# A minibinder on the surface of MmeI

The surface that this 66-residue minibinder covers on MmeI, a type IIL restriction-modification enzyme from Limosilactobacillus, combines a nonpolar helical patch, an exposed strand and loops bearing aromatic and charged side chains. Every structure and outcome described here is computed, and none is measured.

Target sequence: IASDALLVLPNANLFIFGLLNSSVHNSWMRTVCGRLKSDYRYSSSIYSNLPWPDNITDEQRHKVESTAKEIIDARKLYPNASLADLYNPLTMPIELRKAHNKNDKVILKLYGLKPSTMEHDIVKNLFTRYHKMMSK

Starting binder: QPVILAFRDKDGNVLMELPFDSKEALKAFLRFAAKKSGVEIVVDGQRVTLERDKKTGILTAYITLN

A model of the two together, with the target as the first chain:
Amino acid sequence: IASDALLVLPNANLFIFGLLNSSVHNSWMRTVCGRLKSDYRYSSSIYSNLPWPDNITDEQRHKVESTAKEIIDARKLYPNASLADLYNPLTMPIELRKAHNKNDKVILKLYGLKPSTMEHDIVKNLFTRYHKMMSK
Amino acid sequence: QPVILAFRDKDGNVLMELPFDSKEALKAFLRFAAKKSGVEIVVDGQRVTLERDKKTGILTAYITLN
Repeated sequence: IASDALLVLPNANLFIFGLLNSSVHNSWMRTVCGRLKSDYRYSSSIYSNLPWPDNITDEQRHKVESTAKEIIDARKLYPNASLADLYNPLTMPIELRKAHNKNDKVILKLYGLKPSTMEHDIVKNLFTRYHKMMSK
Repeated sequence: QPVILAFRDKDGNVLMELPFDSKEALKAFLRFAAKKSGVEIVVDGQRVTLERDKKTGILTAYITLN
């Protein structure tokens, strides 16, 4: 195993996992990857341009960490299931679906969006934030 | 040189993979994400486990979630 001087990674950064596994992140990536019409190998511009929520408090971070852990725990209820089966809409276990729904609601709230916000409006919010980032 | 960021559980099961164009892109993402999440990424003295696929040469950096 080759070692590089790569930045030390936090051993338990559940917040990042929760955000990346959210409907908000998935909506952004579906939009961005669709526009590329190619391999979805990501550049720094794709990830650095993801509009993140502003001024995350410790309470907000801990809430996301909790819902992210619930996702992991729900997967553990099905240790013999493949990741493909767990995330297939026809076979996704209810415990996992509920954990994701809860995480999605927490993440949406960080963006000031209601739990029922549809993907079009999520993407609209993200592009508004993106344009503010680029106008500075 | 392409690199994959993989999140895994304590048992080594991969939970998510994110491909990056380069180590530099991955480092930029991790610094950005850590800053936004309020989590400090310690640069000095620690190493990330990187595994190279012998056939493709692609490196994978692992984050273990507790």

Each step makes one or more replacements in the current lead, initially the starting binder, and is compared with it.

## The nonpolar patch and its neighbours

The first step combines Phe20→Leu, Phe29→Tyr and Val48→Arg. In the binder, Phe20 rests on target Tyr47, Phe29 on target Leu20 and Tyr47, and Val48 on target Leu6 and Val8. The variant ranks lower and cannot be placed reliably on the target. Three nonpolar contacts are altered together, so no one replacement can be blamed.

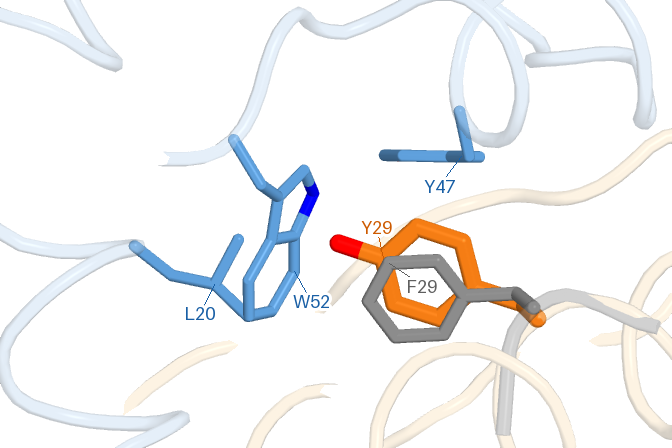
Phe29→Tyr overlaid on the earlier pose near target Leu20, Tyr47 and Trp52, with the old side chain gray, the new one orange and target residues blue. Only one of the repeated predictions is pictured each time, with dashes for its possible hydrogen bonds; the description keeps to bonds found in a majority of the models.

Phe7→Arg, Phe20→Leu and Leu65→Phe follow. Binder Phe7 lies against target Ile16, Phe17 and Leu20, Phe20 against target Tyr47, and Leu65 against target Asn13, Leu14, Phe17 and Ile72. Predicted affinity decreases, again with no dependable pose. A charge in the nonpolar patch is a plausible cause, though either other replacement could contribute.

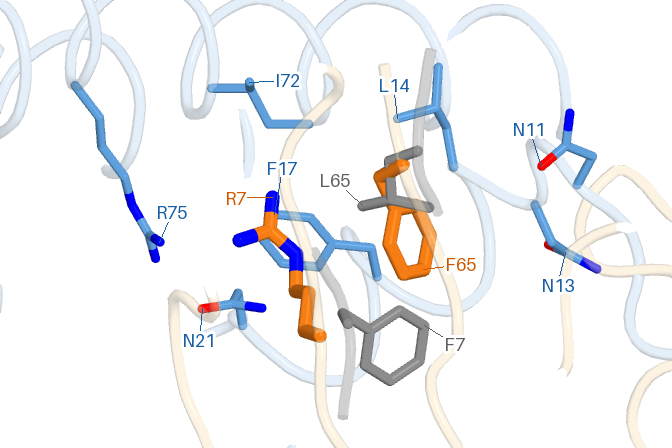
Leu65→Phe and Phe7→Arg overlaid on the earlier pose near target Asn13, Leu14, Phe17 and Ile72.

Phe32→Arg replaces a helix residue that leans on target Trp52. It is predicted to be neutral. Arginine keeps that contact and hydrogen-bonds to target Asn49 and the Ser48 backbone, but the binder loses its backbone bonds to target Tyr42, perhaps cancelling the gain.

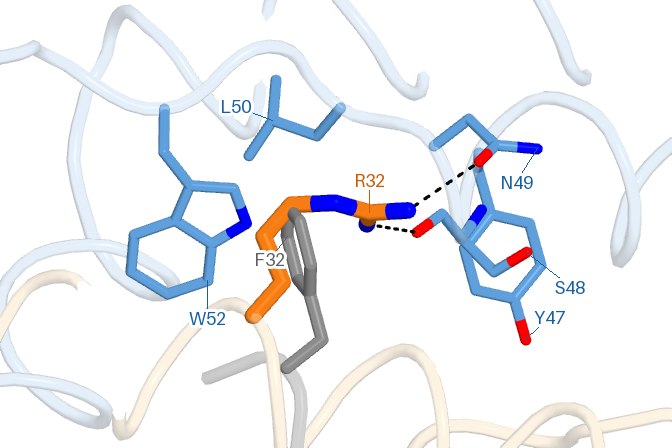
Phe32→Arg beside target Ser48, Asn49 and Trp52.

## The edges of the interface

Asp21→Glu lengthens a loop residue that touches target Arg41 and Ser43 and shares a backbone hydrogen bond with target Tyr42. The ranking holds steady. Glutamate retains only the Ser43 contact, suggesting that the others matter little.

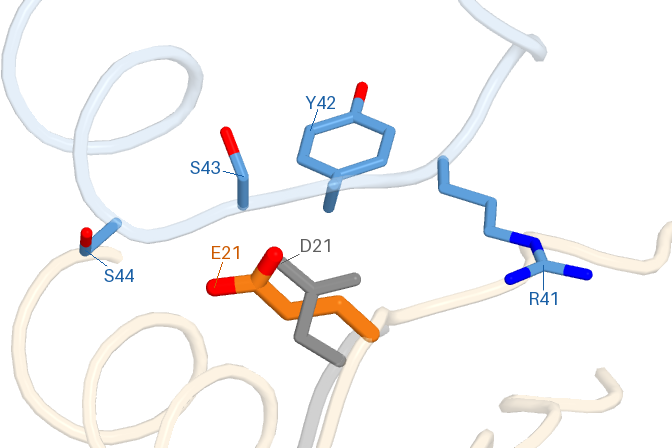
Asp21→Glu near target Arg41, Tyr42 and Ser43.

Ile41→Phe alters a loop position with no consistent target contact. The variant scores level with the current lead. The ring merely grazes target Leu7 and Leu9, probably burying too little surface to help.

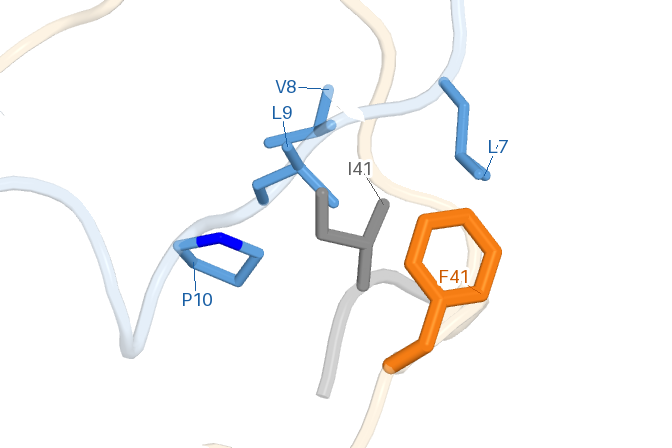
Ile41→Phe near target Leu7 and Leu9.

Leu15→Tyr comes with Asp21→Ser and Lys23→Phe. Binder Leu15 contacts target Phe17, Ile72 and Arg75, Asp21 lies along target residues 41 to 43, and Lys23 has no regular partner. Predicted affinity is essentially unchanged. Tyr15 additionally reaches target Lys76 and Phe23 meets target Leu6, while Ser21 loosens its hold and the binder's packing on target Val8 fades.

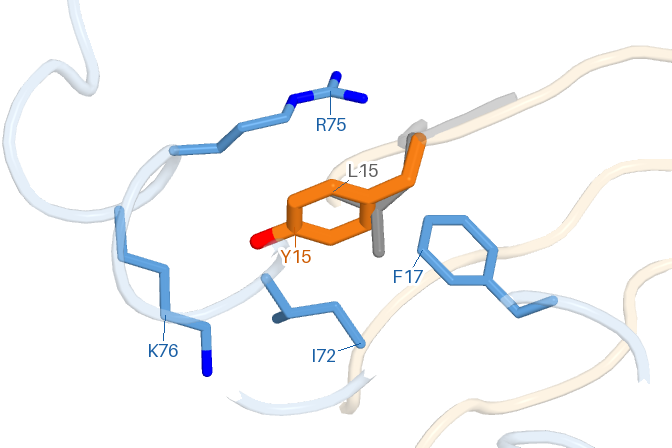
Leu15→Tyr beside target Phe17, Ile72, Arg75 and Lys76.

Leu5→Gln changes a first-strand residue that makes no lasting contact with the target. It is predicted to be deleterious, and no reliable pose emerges. Contacts do not explain this; the leucine may support the binder's own core.

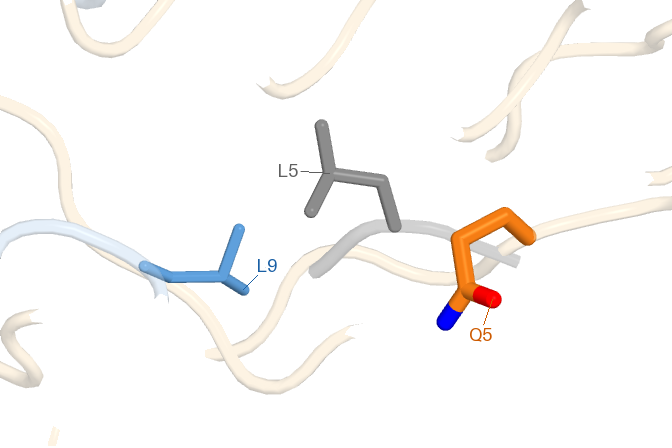
Leu5→Gln overlaid on the earlier pose near target Leu9.

The next step joins Arg31→Tyr, Arg47→Asn and Asn66→Met. Binder Arg31 has no stable partner, while Arg47 and Asn66 brush target Val8 and Lys69, respectively. The design ranks about the same. Asn47 skims target Leu9 and the other two make no steady contact, as might be expected of peripheral positions.

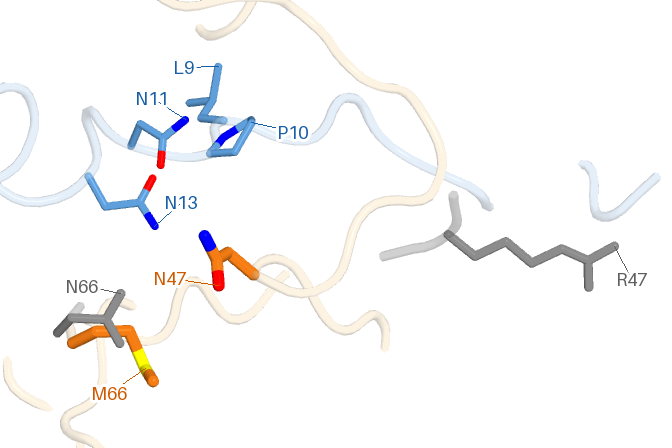
Arg47→Asn and Asn66→Met near target Leu9, Pro10, Asn11 and Asn13, with the old binder overlaid on the new pose.

Val48→Thr puts a hydroxyl on a strand residue that packs against target Leu6 and Val8. The predicted effect is neutral. Threonine touches target residues 6 to 8 only lightly, so close nonpolar packing here appears dispensable.

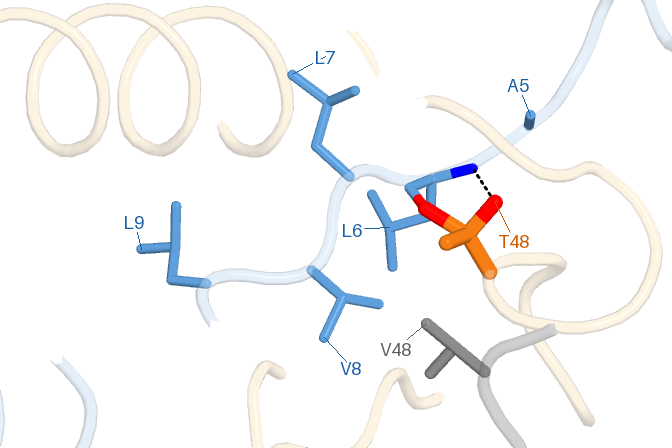
Val48→Thr alongside target Leu6, Leu7 and Val8.

## The binder's helix and the surrounding loops

Leu15→Ala, Lys36→Arg and Ile41→Val are made together. Binder Leu15 sits on target Phe17, Ile72 and Arg75, Lys36 lies on target Trp52, and Ile41 has no steady partner. The variant scores neither above nor below the current lead. Ala15 keeps target Phe17 and a backbone hydrogen bond to Arg75, Arg36 adds a salt bridge to target Asp54, and Val41 stays unengaged. Gains and losses may offset each other.

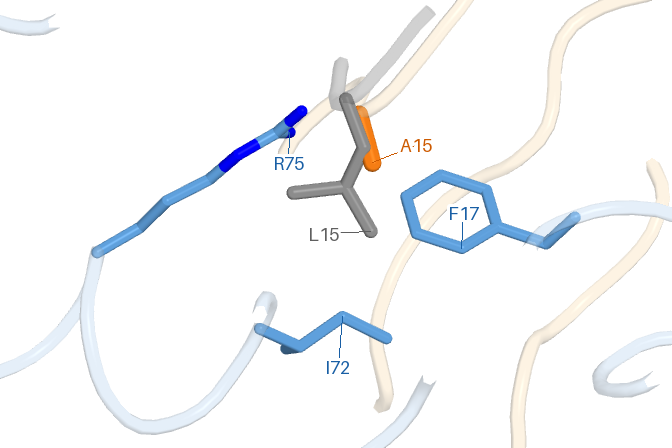
Leu15→Ala beside target Phe17, Ile72 and Arg75.

Phe32→Arg returns, now with Val39→Ala and Asp44→Ser. Binder Phe32 covers target Trp52, Val39 just reaches target Arg61, and Asp44 makes no regular contact. Predicted affinity increases greatly, and this design becomes the current lead.

The pose shifts, bringing binder Phe20 and Phe29 onto target Ser48, and Phe29 also onto Trp52. Arg32 forms the same hydrogen bonds as before, Ala39 lightly meets target residues 10 to 12 and Arg61, and Ser44 remains out of contact. Because Phe32→Arg alone is neutral, the gain seems to require one or both loop replacements, which may let the binder settle differently.

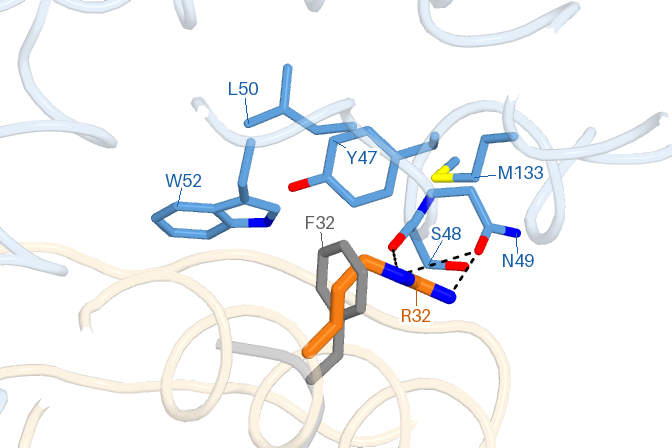
Phe32→Arg with target Ser48, Asn49, Trp52 and Met133.

Ile41→Asp puts a charge on a loop residue that now grazes target Pro10. The variant ranks higher and is carried forward. Aspartate only brushes target Pro10 and Asn11, so contacts give little explanation. A small polar residue may suit this loop better than the nonpolar ones tried.

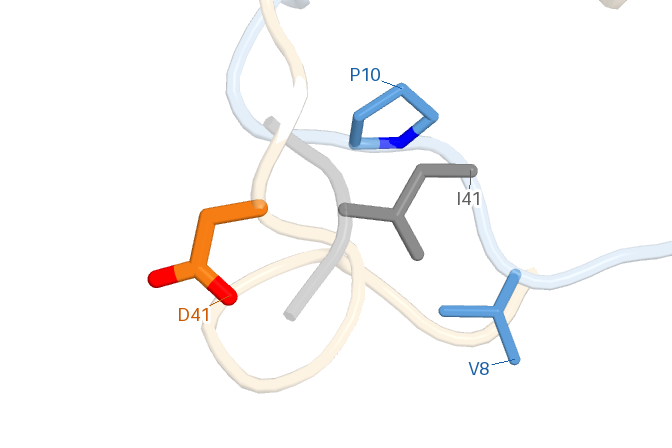
Ile41→Asp near target Val8 and Pro10.

Pro19→Glu, Val42→Ser and Asn66→Gln come next. Binder Pro19 rests on target Arg41, Val42 on target Val8 and Pro10, and Asn66 just touches target Lys69. The combination scores above the current lead and replaces it. Glu19 skims target Tyr47, Ser42 skims target Val8, and Gln66 has no steady partner. Elsewhere, binder Met16 gains target Asn21 and Arg32 gains target Met133. The benefit may be indirect and cannot be assigned to one replacement.

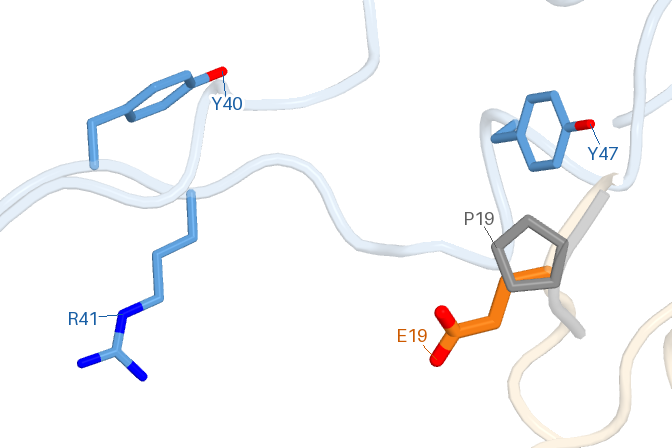
Pro19→Glu near target Tyr40, Arg41 and Tyr47.

## Around target Leu20 and Trp52

Phe29→Tyr, this time alone, adds a hydroxyl to a ring nestled among target Leu20, Ser48, Leu50 and Trp52. Predicted affinity decreases sharply. Tyrosine keeps Ser48 and Trp52 but loses both leucines. The pocket probably cannot accommodate a polar group, which also fits the first step's result.

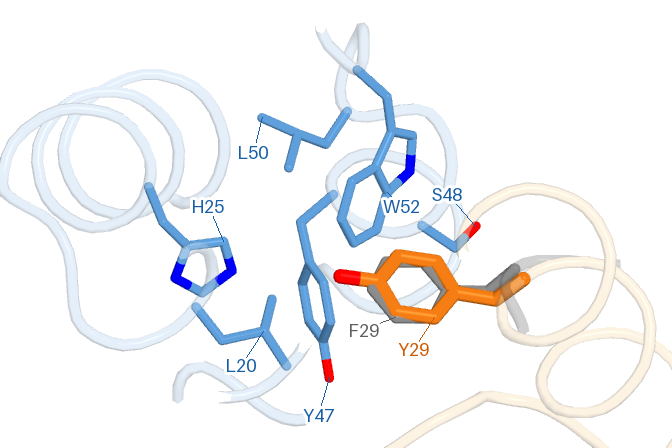
Phe29→Tyr among target Leu20, Ser48, Leu50 and Trp52.

Leu18→Gln changes a strand residue in light contact with target Leu20, His25 and Tyr47. The design ranks far lower. Glutamine grazes target His25, Met29 and Tyr47, and binder Met16, Arg32 and Ala39 each lose a contact. Leucine may seal the edge of the nonpolar interface or steady the binder's fold.

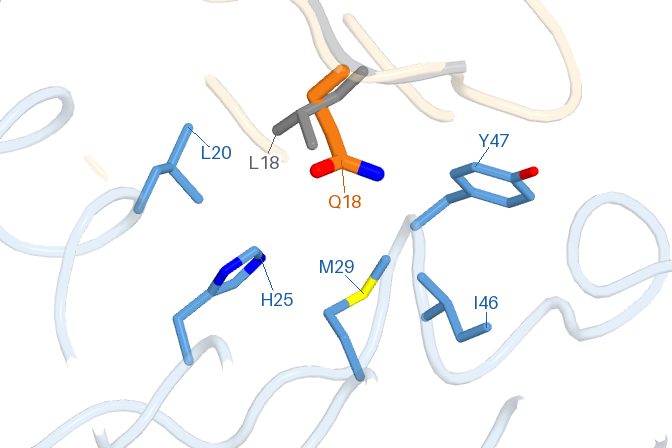
Leu18→Gln near target Leu20, His25, Met29 and Tyr47.

Lys36→Glu reverses the charge of a residue that lies across target Trp52 and now forms a salt bridge with target Asp54. It is predicted to be strongly deleterious. The Trp52 contact survives, but the salt bridge disappears, as does binder Arg32's hydrogen bond to target Asn49. Repulsion from Asp54 is the likely reason, consistent with the earlier tolerance of arginine here.

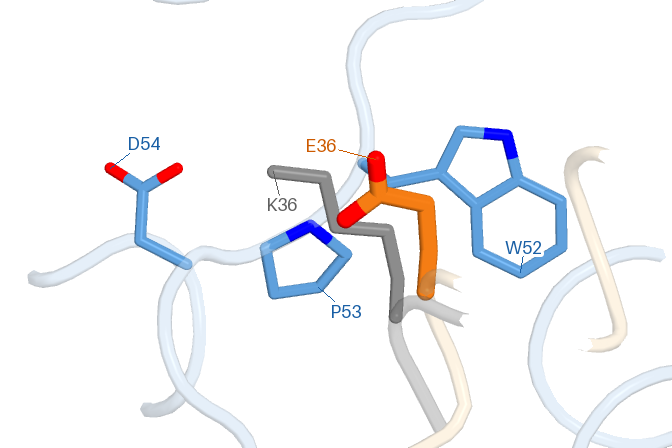
Lys36→Glu beside target Trp52, Pro53 and Asp54.

Phe7→Trp is combined with Ala33→Gly and Asp41→Glu. Binder Phe7 packs against target Ile16, Phe17 and Leu20, Ala33 against target Ile16 and Trp52, and Asp41 brushes target Pro10 and Asn11. The variant scores far below the current lead. Trp7 loses Leu20, Gly33 scarcely reaches its partners, and Glu41 has no steady contact. Poorer packing or a helix loosened by glycine could be responsible, but the effects cannot be separated.

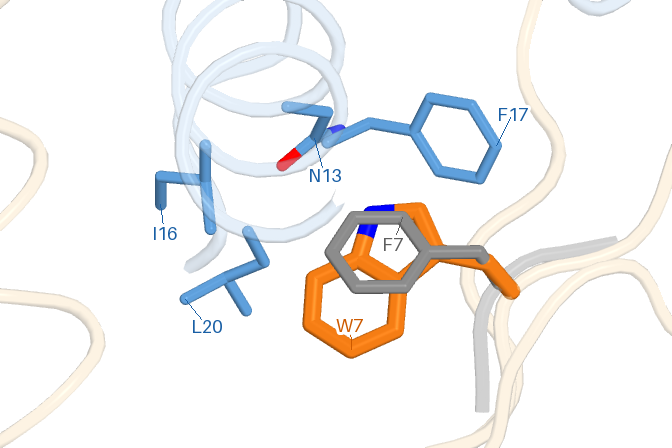
Phe7→Trp against target Ile16, Phe17 and Leu20.

## What the surface asks of a binder

The best design carries Pro19→Glu, Phe32→Arg, Val39→Ala, Ile41→Asp, Val42→Ser, Asp44→Ser and Asn66→Gln. It ranks far above the start, with a confidently predicted interface.

Final binder: QPVILAFRDKDGNVLMELEFDSKEALKAFLRRAAKKSGAEDSVSGQRVTLERDKKTGILTAYITLQ

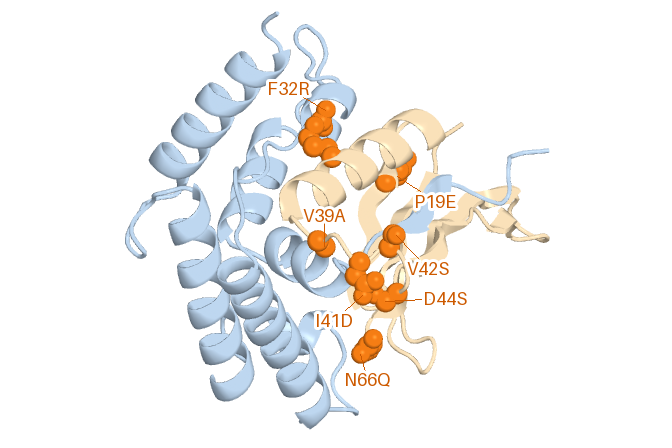
The final complex, with the target pale blue, the binder pale orange and side chains that differ from the start as orange spheres.

The predictions favor a close nonpolar fit over target Ile16, Phe17, Leu20 and Trp52, supplied by binder Phe7, Met16, Phe29 and Ala33, with Leu65 alongside. The evidence is clearest for phenylalanine at 29; positions 7, 33 and 65 are varied only in combinations. Binder Leu5 and Leu18 are also worth keeping despite little direct contact.

Around that centre, the models favor a positive side chain at binder position 36, facing target Asp54, and accept arginine at 32, bonded to target Asn49. In the binder's loop they prefer aspartate at 41, and the best design has small residues at 39, 42 and 44. Backbone hydrogen bonds tie binder residues 46, 48 and 50 to the target's N-terminal segment. Binder positions 15, 21 and 66 appear tolerant.

The changes to avoid, by these predictions, are a hydroxyl on the ring at binder position 29, a negative charge at 36, and polar replacements such as glutamine for the leucines at 5 and 18.